# Substitutions in a nanobody against a DRBM domain-containing protein

The target is a DRBM domain-containing protein from Agaricomycetidae.

Target sequence: MAVLQRKNRSDALSWNESTGGPGHAPIWTCKCKIEGEVKGVGTAAHKQDARNIAAEEALKALIDSGWS

Starting nanobody, numbered sequentially along the chain: QVQLVETGGGLVQTGGSLRLSCKASGRTSGIYIMGWFRQAPGKERDFVAKIAVRRGTTTYADSVKGRFTISRDNASNMVYLLMNNLKPEDTAVYYCAARVIIEDSPTRGRITDYWGQGTQVTVSS

Structure prediction before any mutation:
Amino acid sequence: MAVLQRKNRSDALSWNESTGGPGHAPIWTCKCKIEGEVKGVGTAAHKQDARNIAAEEALKALIDSGWS
Amino acid sequence: QVQLVETGGGLVQTGGSLRLSCKASGRTSGIYIMGWFRQAPGKERDFVAKIAVRRGTTTYADSVKGRFTISRDNASNMVYLLMNNLKPEDTAVYYCAARVIIEDSPTRGRITDYWGQGTQVTVSS
Repeated sequence: MAVLQRKNRSDALSWNESTGGPGHAPIWTCKCKIEGEVKGVGTAAHKQDARNIAAEEALKALIDSGWS
Repeated sequence: QVQLVETGGGLVQTGGSLRLSCKASGRTSGIYIMGWFRQAPGKERDFVAKIAVRRGTTTYADSVKGRFTISRDNASNMVYLLMNNLKPEDTAVYYCAARVIIEDSPTRGRITDYWGQGTQVTVSS
């Protein structure tokens, strides 16, 4: 079945990261943008966790043919 | 690259049940959302269900709510679709899909979707 060939997806995605809270116990906040617009925000004790939360939120919000 | 292989399709009577499986292999750490779609002959591909890989949040199409359940096993990179109370209108080829981020740098990436080849589900009256 060739009708479902891979799509040339070019949606650009970026992260913006910052810290807050007490210096000895920082909290990471990551914002995930799709096409320049913030679509997800994640907060966690570790940077990668905050990035993953933000990305997952952003991808959930992304509307595509066949995704809701 | 990510490869998706569906299994578990077949012929089943109205009111019956099937469980579809999708095994993801390759560079699976970049997968964020997995889901199932279906396509009946002559129709557009329809969304069925999706699951957020890390948080486990699920979303279903209205036509399958209460009958279908999507789930995931992190250890095996398997995603399942349990289909109960099947109806003839559920007859379709079912496709597994994965939404992936490919990171170009620490601050930038690209969204890429991967699809399986599909598995046939036929519901007879």

All structures and effects described here come from computation, and none has been measured experimentally.

## Arg54Val

This CDR2 mutant ranks worse than the starting design, our initial baseline. The nanobody's Arg54 lies against Asn52 on a target helix, and its backbone hydrogen-bonds to the target's Glu56. With valine, the complex cannot be modelled reliably. The shorter side chain may lose useful reach in this setting, but no contacts are available to check that.

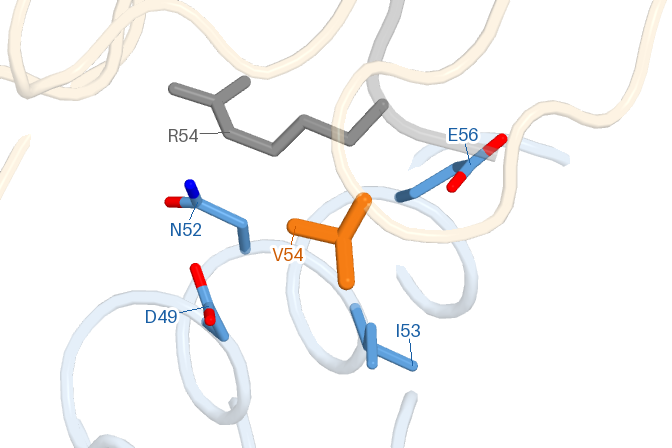
Arg54Val near target Asp49, Asn52, Ile53 and Glu56, with the old side chain gray, the new one orange and target residues blue. The close-ups each come from a single predicted structure, whose polar contacts are dashed; the description keeps to bonds found in a majority of the models.

## Arg55Gly, Asp104Leu and Arg108Lys

Predicted affinity is essentially unchanged, so the baseline stays. Glycine at CDR2 position 55 gives up a salt bridge to target Glu57 and a backbone hydrogen bond to Glu56, but also removes a positive charge near target Lys60. The nanobody shifts, and its Arg54 pairs with Glu56, perhaps compensating. In CDR3, position 104 makes no lasting contact with either side chain, and position 108 only grazes the target.

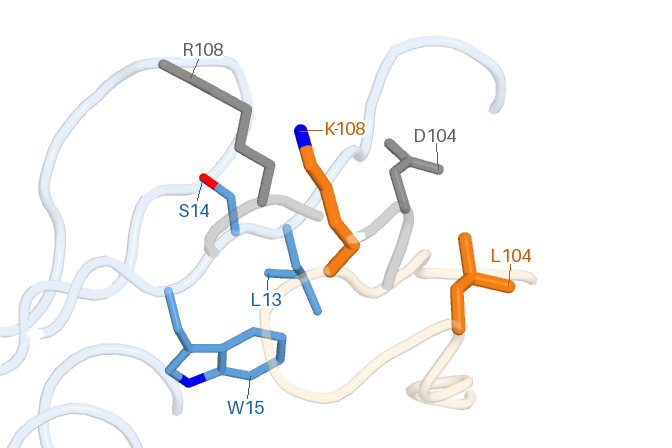
Arg108Lys and Asp104Leu, shown with target Leu13, Ser14 and Trp15.

## Val53Tyr and Arg110Asp

The pair is computed to be unfavorable and is dropped. In the baseline, CDR2's Val53 hydrogen-bonds through its backbone to target Glu56, while CDR3's Arg110 just brushes target Asp11. The mutant has no dependable docking geometry, so we cannot separate the bulk of tyrosine from the charge reversal near an acidic residue.

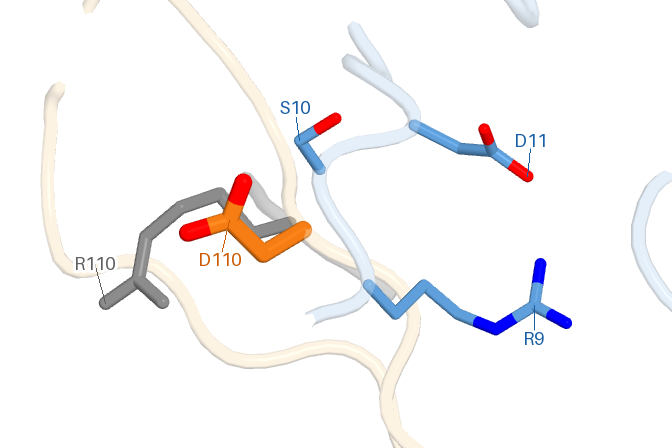
Arg110Asp laid onto the earlier pose, beside target Arg9, Ser10 and Asp11.

## Pro106Asn

This CDR3 substitution ranks level with the baseline and is not kept. The nanobody's residue 106 hydrogen-bonds to target Arg51 through its backbone, which asparagine does just as proline did, so the ring seems dispensable. Elsewhere, nanobody Thr112 gains a hydrogen bond to target Ser10 and framework Tyr95 leaves target Leu4, with no net effect.

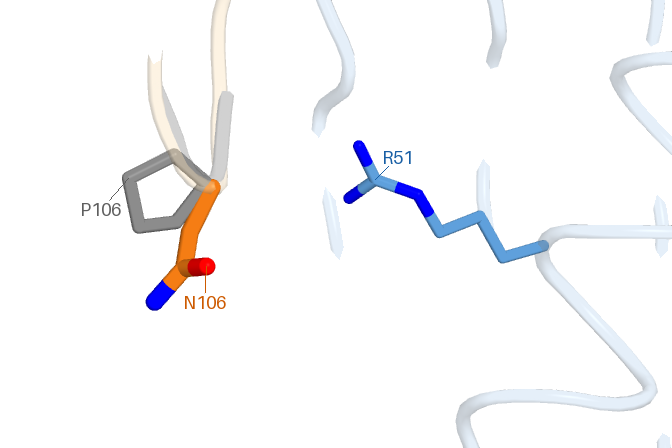
Pro106Asn beside target Arg51.

## Ile33Leu and Thr107Asp

Together these make no appreciable difference to predicted binding, and neither is retained. Leucine at CDR1 position 33 covers target Trp67 as isoleucine did, a like-for-like hydrophobic exchange. In CDR3, Asp107 preserves the main-chain hydrogen bond with Trp15 on the target strand, an interaction that needs no particular side chain.

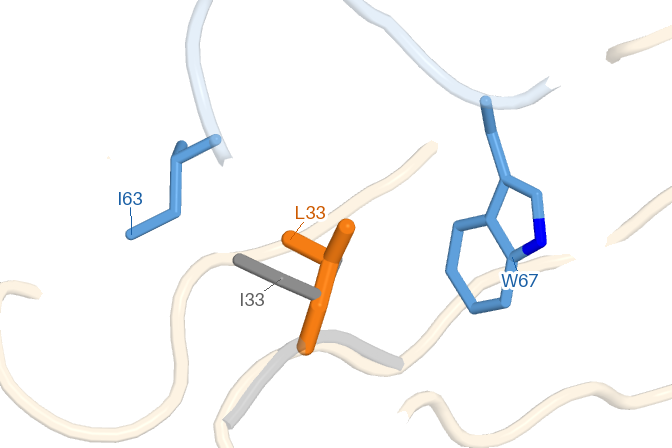
Ile33Leu near target Ile63 and Trp67, with the old binder laid onto the new pose.

## Ile33Arg, Arg99Phe and Arg108Asp

The triple mutant ranks far worse and is discarded. Nanobody Ile33 and CDR3's Arg99 both rest against target Trp67, with Arg99 also meeting Leu59, while Arg108 is peripheral. No trustworthy complex emerges. Putting a charge in place of Ile33 at a hydrophobic contact is a plausible cause, though the other substitutions could contribute.

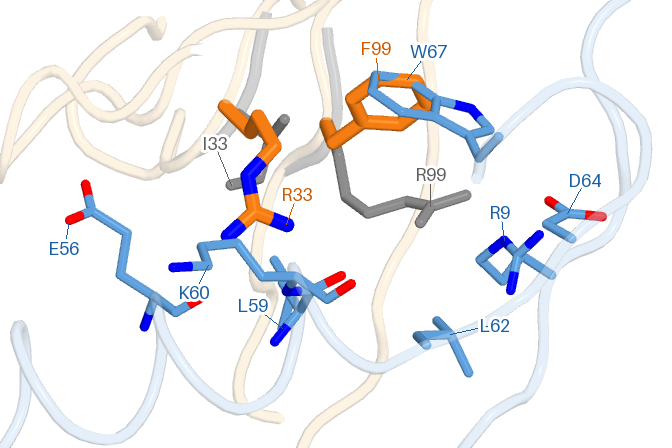
Ile33Arg and Arg99Phe laid onto the earlier pose, near target Arg9, Leu59 and Trp67.

## Arg99Ile and Arg110Asp

The computed effect is neutral, leaving the baseline in place. Isoleucine at nanobody position 99 keeps the contacts with target Leu59 and Trp67, adds Ile63 and removes the like-charge approach to target Arg9. That looks attractive, yet the pair brings no gain. Nanobody Asp110 stays at the edge of the interface, and its tolerance here makes Val53Tyr the likelier problem in the earlier pair.

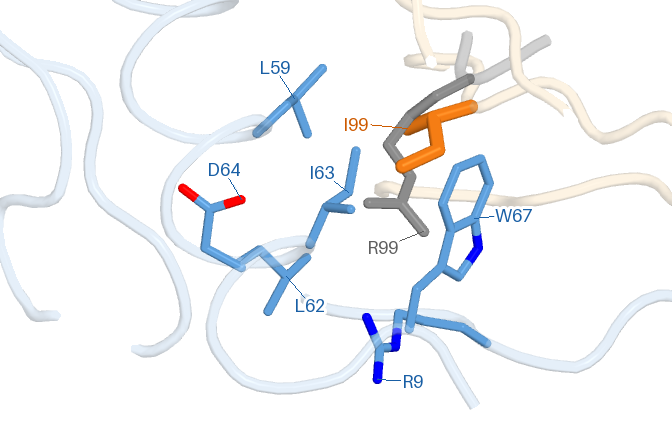
Arg99Ile among target Arg9, Leu59, Ile63 and Trp67.

## Arg99Lys, Gly109Leu and Arg110Thr

These CDR3 substitutions are predicted to impair binding and are not carried forward. The mutant cannot be placed with confidence. Nanobody positions 99 and 110 have already tolerated larger chemical changes, so suspicion falls on Gly109. Its backbone pairs with that of target Leu13, and such a close approach may leave little room for a side chain.

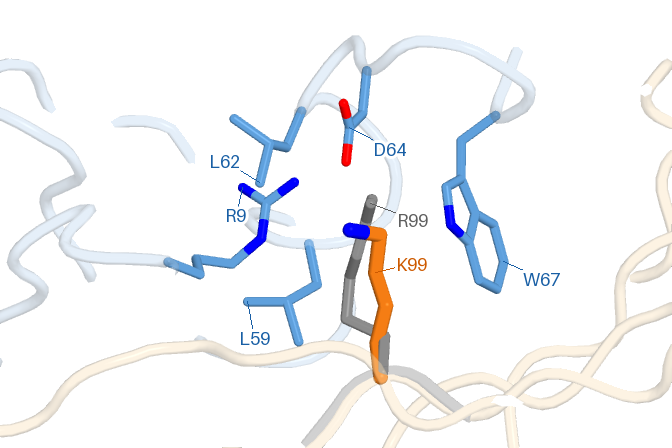
Arg99Lys laid onto the earlier pose, near target Arg9, Leu59 and Trp67.

## Ala52Phe and Arg55Trp

Predicted affinity increases, and this CDR2 mutant becomes the baseline. Where nanobody Ala52 touched target Glu56, phenylalanine lies against Lys60, whose long aliphatic stem can suit an aromatic ring. Nanobody Trp55 hydrogen-bonds to Glu56, giving up arginine's salt bridge to target Glu57 along with its positive charge near Lys60. Better packing and less repulsion around that lysine could both help, but the pair does not tell us which matters.

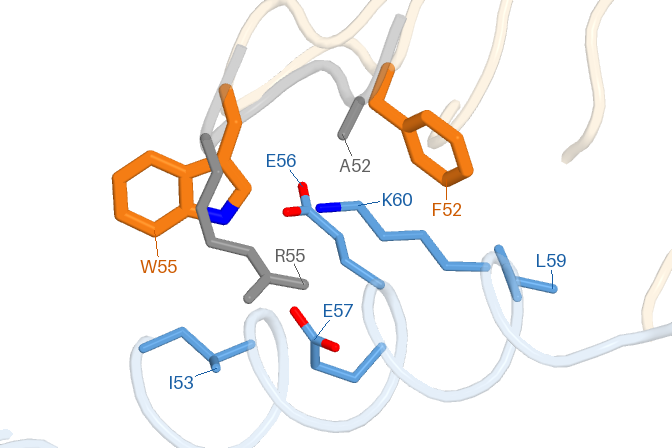
Ala52Phe and Arg55Trp beside target Glu56, Glu57 and Lys60.

## Gly35Glu, Ile101Pro and Arg110Asn

This combination is computed to be strongly unfavorable and is set aside, with no credible bound arrangement. CDR3's Ile101 normally sits among target Leu13, Trp15 and Leu59; proline would shrink that hydrophobic contact and constrain the loop. Glutamate at CDR1 position 35 would bring charge close to target Trp67. Either seems a likelier cause than the change at the nanobody's peripheral position 110.

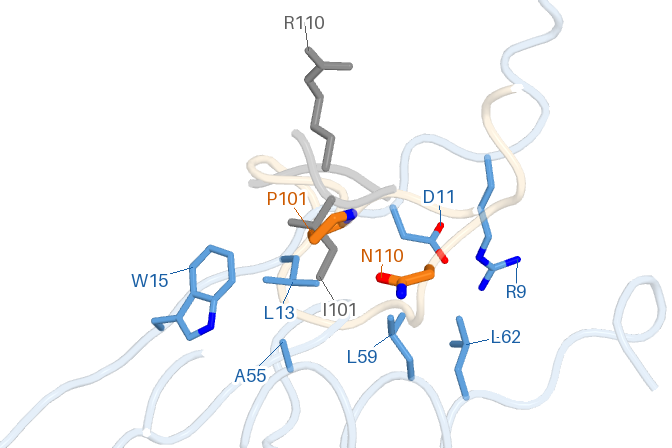
Ile101Pro and Arg110Asn laid onto the earlier pose, near target Asp11, Leu13, Trp15 and Leu59.

## Trp55Tyr and Arg99Leu

The mutant ranks about the same, and the baseline holds. Nanobody Tyr55 leans on target Glu56 without tryptophan's hydrogen bond, while Leu99 extends the contact with target Trp67 to Leu59 and Ile63. Meanwhile, nanobody Phe47 loses Trp67 and Ser68, and Lys50 loses its hydrogen bond to the Trp67 backbone. These gains and losses may cancel.

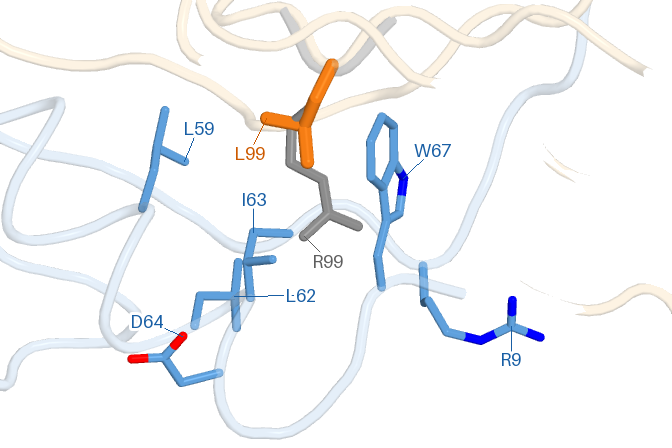
Arg99Leu among target Leu59, Ile63 and Trp67.

## Phe52Trp and Gly109Val

Predicted affinity decreases sharply, and both substitutions are rejected. The model finds no convincing binding mode. Tryptophan may be too large where nanobody Phe52 meets target Lys60, but this is also another unfavorable mutant with a side chain at CDR3 position 109. A branched valine could disturb the backbone pairing with target Leu13.

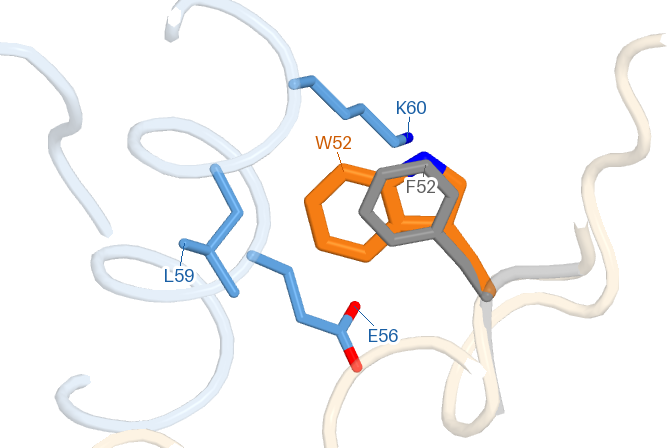
Phe52Trp laid onto the earlier pose, beside target Glu56, Leu59 and Lys60.

## Trp55Gly

Removing this CDR2 side chain is predicted to improve binding, giving a new baseline. Glycine hydrogen-bonds to target Glu56 through its backbone, replacing the bond tryptophan made, and nanobody Thr57 gains a hydrogen bond to target Lys60. The loop probably settles more easily against the helix. Gly55 was part of a neutral mutant when the nanobody still had Ala52, so its value may depend on its neighbors, and Phe52 now looks the likelier source of the earlier gain.

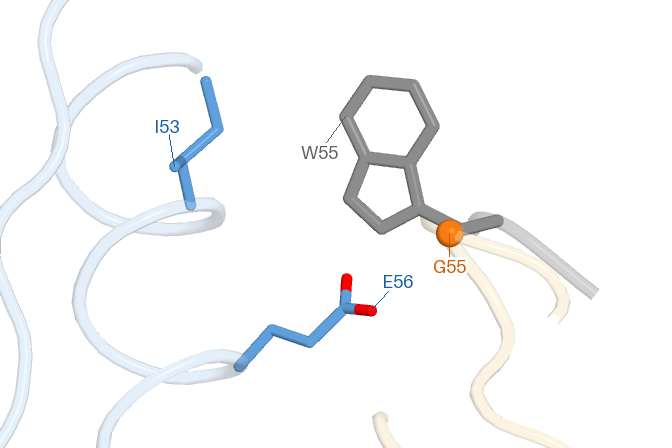
Trp55Gly beside target Ile53 and Glu56.

## Tyr32Met, Arg54Val and Thr107Ser

This mutant ranks better, and all three substitutions enter the baseline. In CDR1, Met32 loses tyrosine's hydrogen bond to target Asn52 but still covers Asn52, Ala55, Glu56 and Leu59 along the helix. Nanobody Val54 trades a salt bridge with target Asp49 for added packing against Ile53 and Glu56, plus a backbone hydrogen bond to Glu56. Nanobody Ser107 keeps the main-chain link to target Trp15.

Arg54Val alone was unfavorable in the starting design, so the remodelled CDR2 or the flexible methionine may be what lets valine fit. No single substitution can be credited.

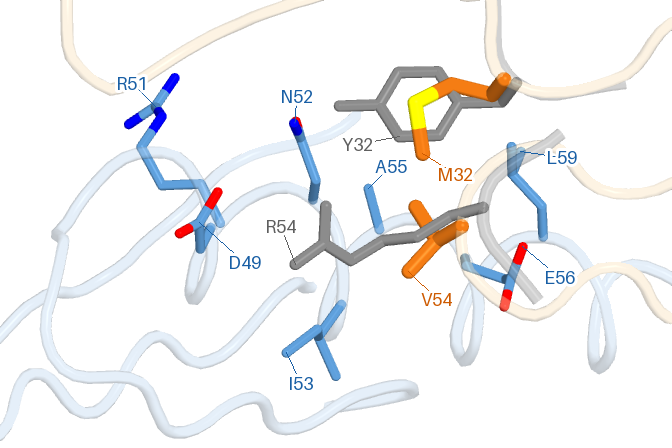
Tyr32Met and Arg54Val along target Asp49, Asn52, Ile53, Glu56 and Leu59.

## Gly55Ser, Ile111Leu and Asp113Ala

The set is computed to be unfavorable, so the baseline is unchanged. Nanobody Ser55 adds hydrogen bonds to target Glu56 and Lys60, but CDR3 gives ground: Leu111 loses isoleucine's contact with target Leu13, and Ala113 loses aspartate's hydrogen bond and packing with target Trp67. Framework Phe47 also comes away from Trp67 and Ser68. The losses around these hydrophobic residues probably outweigh the new polar contacts.

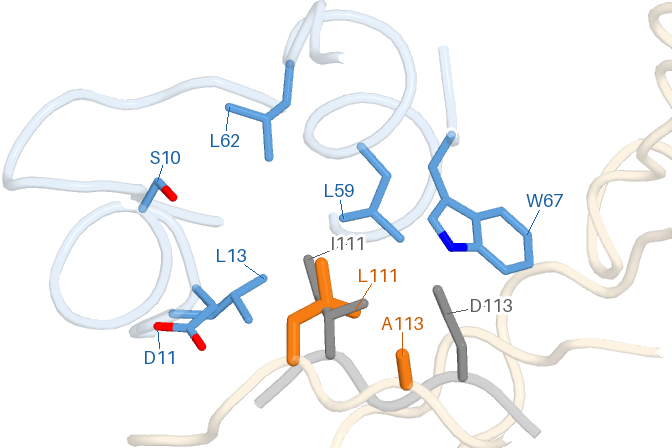
Ile111Leu and Asp113Ala near target Asp11, Leu13, Leu59 and Trp67.

## Thr57Ser and Pro106Gln

Predicted affinity holds steady, and the pair is not adopted. Serine at CDR2 position 57 retains the hydrogen bond to target Lys60 while losing threonine's packing, suggesting that the hydroxyl is the useful part. Nanobody Gln106 maintains the backbone bond to target Arg51, as asparagine did.

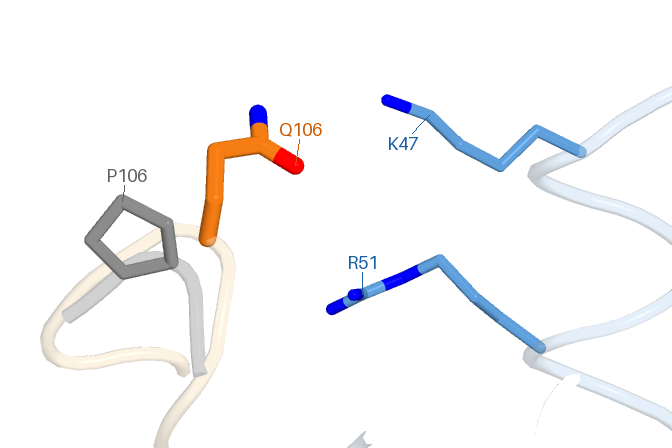
Pro106Gln near target Lys47 and Arg51, with the old binder laid onto the new pose.

## Ile111Trp

On its own, this CDR3 substitution ranks worse and is not kept. Tryptophan reaches more of the target, adding Ile34 and Leu62 to Asp11, Leu13 and Leu59, but the main-chain hydrogen bond with Asp11 disappears. The large ring probably pushes the loop out of alignment, costing more than the extra hydrophobic contact returns.

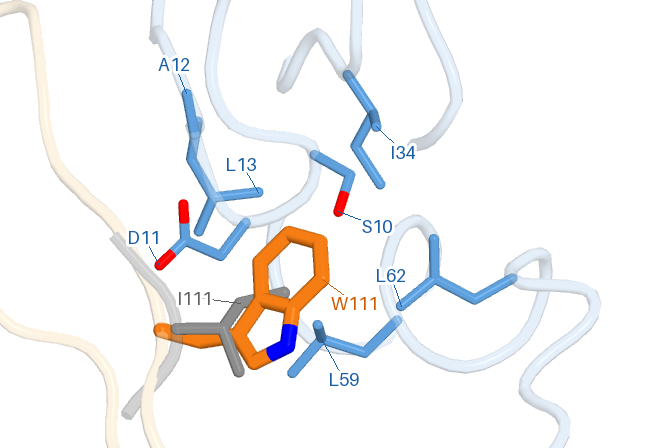
Ile111Trp among target Asp11, Leu13, Ile34, Leu59 and Leu62.

## Gly109Met

This single substitution is predicted to impair binding severely, and the baseline stands. Nanobody Met109 keeps the backbone bond to target Leu13 and even touches Trp15, but its neighbors suffer. In CDR3, Ile101 loses Trp15, and Ser107 and Ile111 lose their main-chain bonds to target Trp15 and Asp11. The side chain seems to pry the loop off the strand, which would also fit the earlier mutants carrying leucine or valine here.

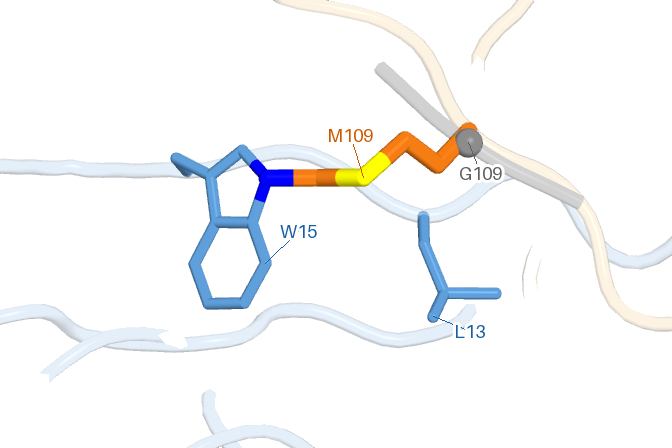
Gly109Met beside target Leu13 and Trp15.

## Thr57Lys, Ala97Val and Arg108Phe

The mutant ranks far worse and is dropped. Nanobody Lys57 still touches target Lys60, but like charges now meet where there was a hydrogen bond. In CDR3, Val97 keeps alanine's contact with target Trp67, possibly crowding it, and Phe108 settles against target Ser14, which arginine only skimmed. Repulsion between the lysines is the simplest explanation, though it is not isolated.

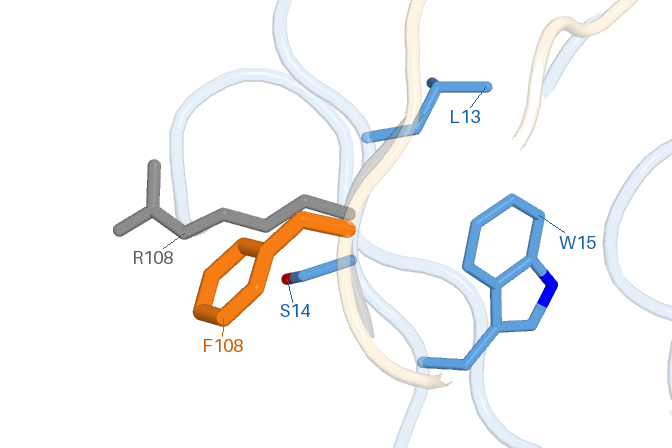
Arg108Phe near target Leu13, Ser14 and Trp15, with the old binder laid onto the new pose.

## The resulting design

The best design carries Tyr32Met, Ala52Phe, Arg54Val, Arg55Gly and Thr107Ser. It ranks far better than the start, and its predicted interface is moderately confident.

Final sequence: QVQLVETGGGLVQTGGSLRLSCKASGRTSGIMIMGWFRQAPGKERDFVAKIFVVGGTTTYADSVKGRFTISRDNASNMVYLLMNNLKPEDTAVYYCAARVIIEDSPSRGRITDYWGQGTQVTVSS

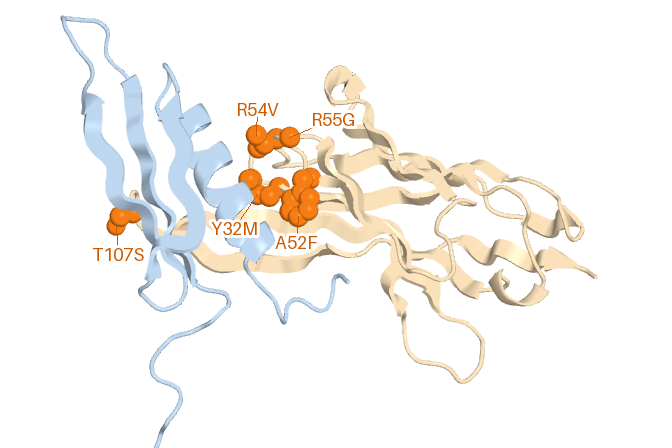
The whole final complex, with the target pale blue, the nanobody pale orange and side chains that differ from the start as orange spheres.

## What this target wants from a binder

Along the target's strand, the predictions favor a closely paired CDR3 backbone, with nanobody positions 107, 109 and 111 bonded to target Trp15, Leu13 and Asp11. Glycine at 109 is the clearest preference. Isoleucine suits 111, where tryptophan is unfavorable, and Ile101 supplies hydrophobic cover for target Leu13 and Trp15. Nanobody Glu103 and the backbone of 106 engage target Arg51, while the side chains at 106, 107 and 110 appear fairly free to vary.

Along the helix from target Asn52 to Lys60, the predictions favor uncharged packing and backbone hydrogen bonds to Glu56. The nanobody provides these through Met32, Phe52, Val54 and Gly55, with a small hydroxyl side chain at 57 for Lys60. They are best treated as a set, since valine at 54 is unfavorable in the starting background.

Target Trp67 is surrounded by nanobody Ile33, Phe37, Phe47, Lys50, Ala97, Arg99 and Asp113. The models accept an aliphatic residue at 33 and either arginine or an aliphatic residue at 99, and they lean toward keeping Asp113's hydrogen bond.

Above all, the predictions argue against added bulk that disrupts the strand pairing. With less certainty, since the substitutions came in groups, they also disfavor positive charge facing target Lys60, new charges at nanobody positions 33 and 35, proline at 101 and tyrosine at 53.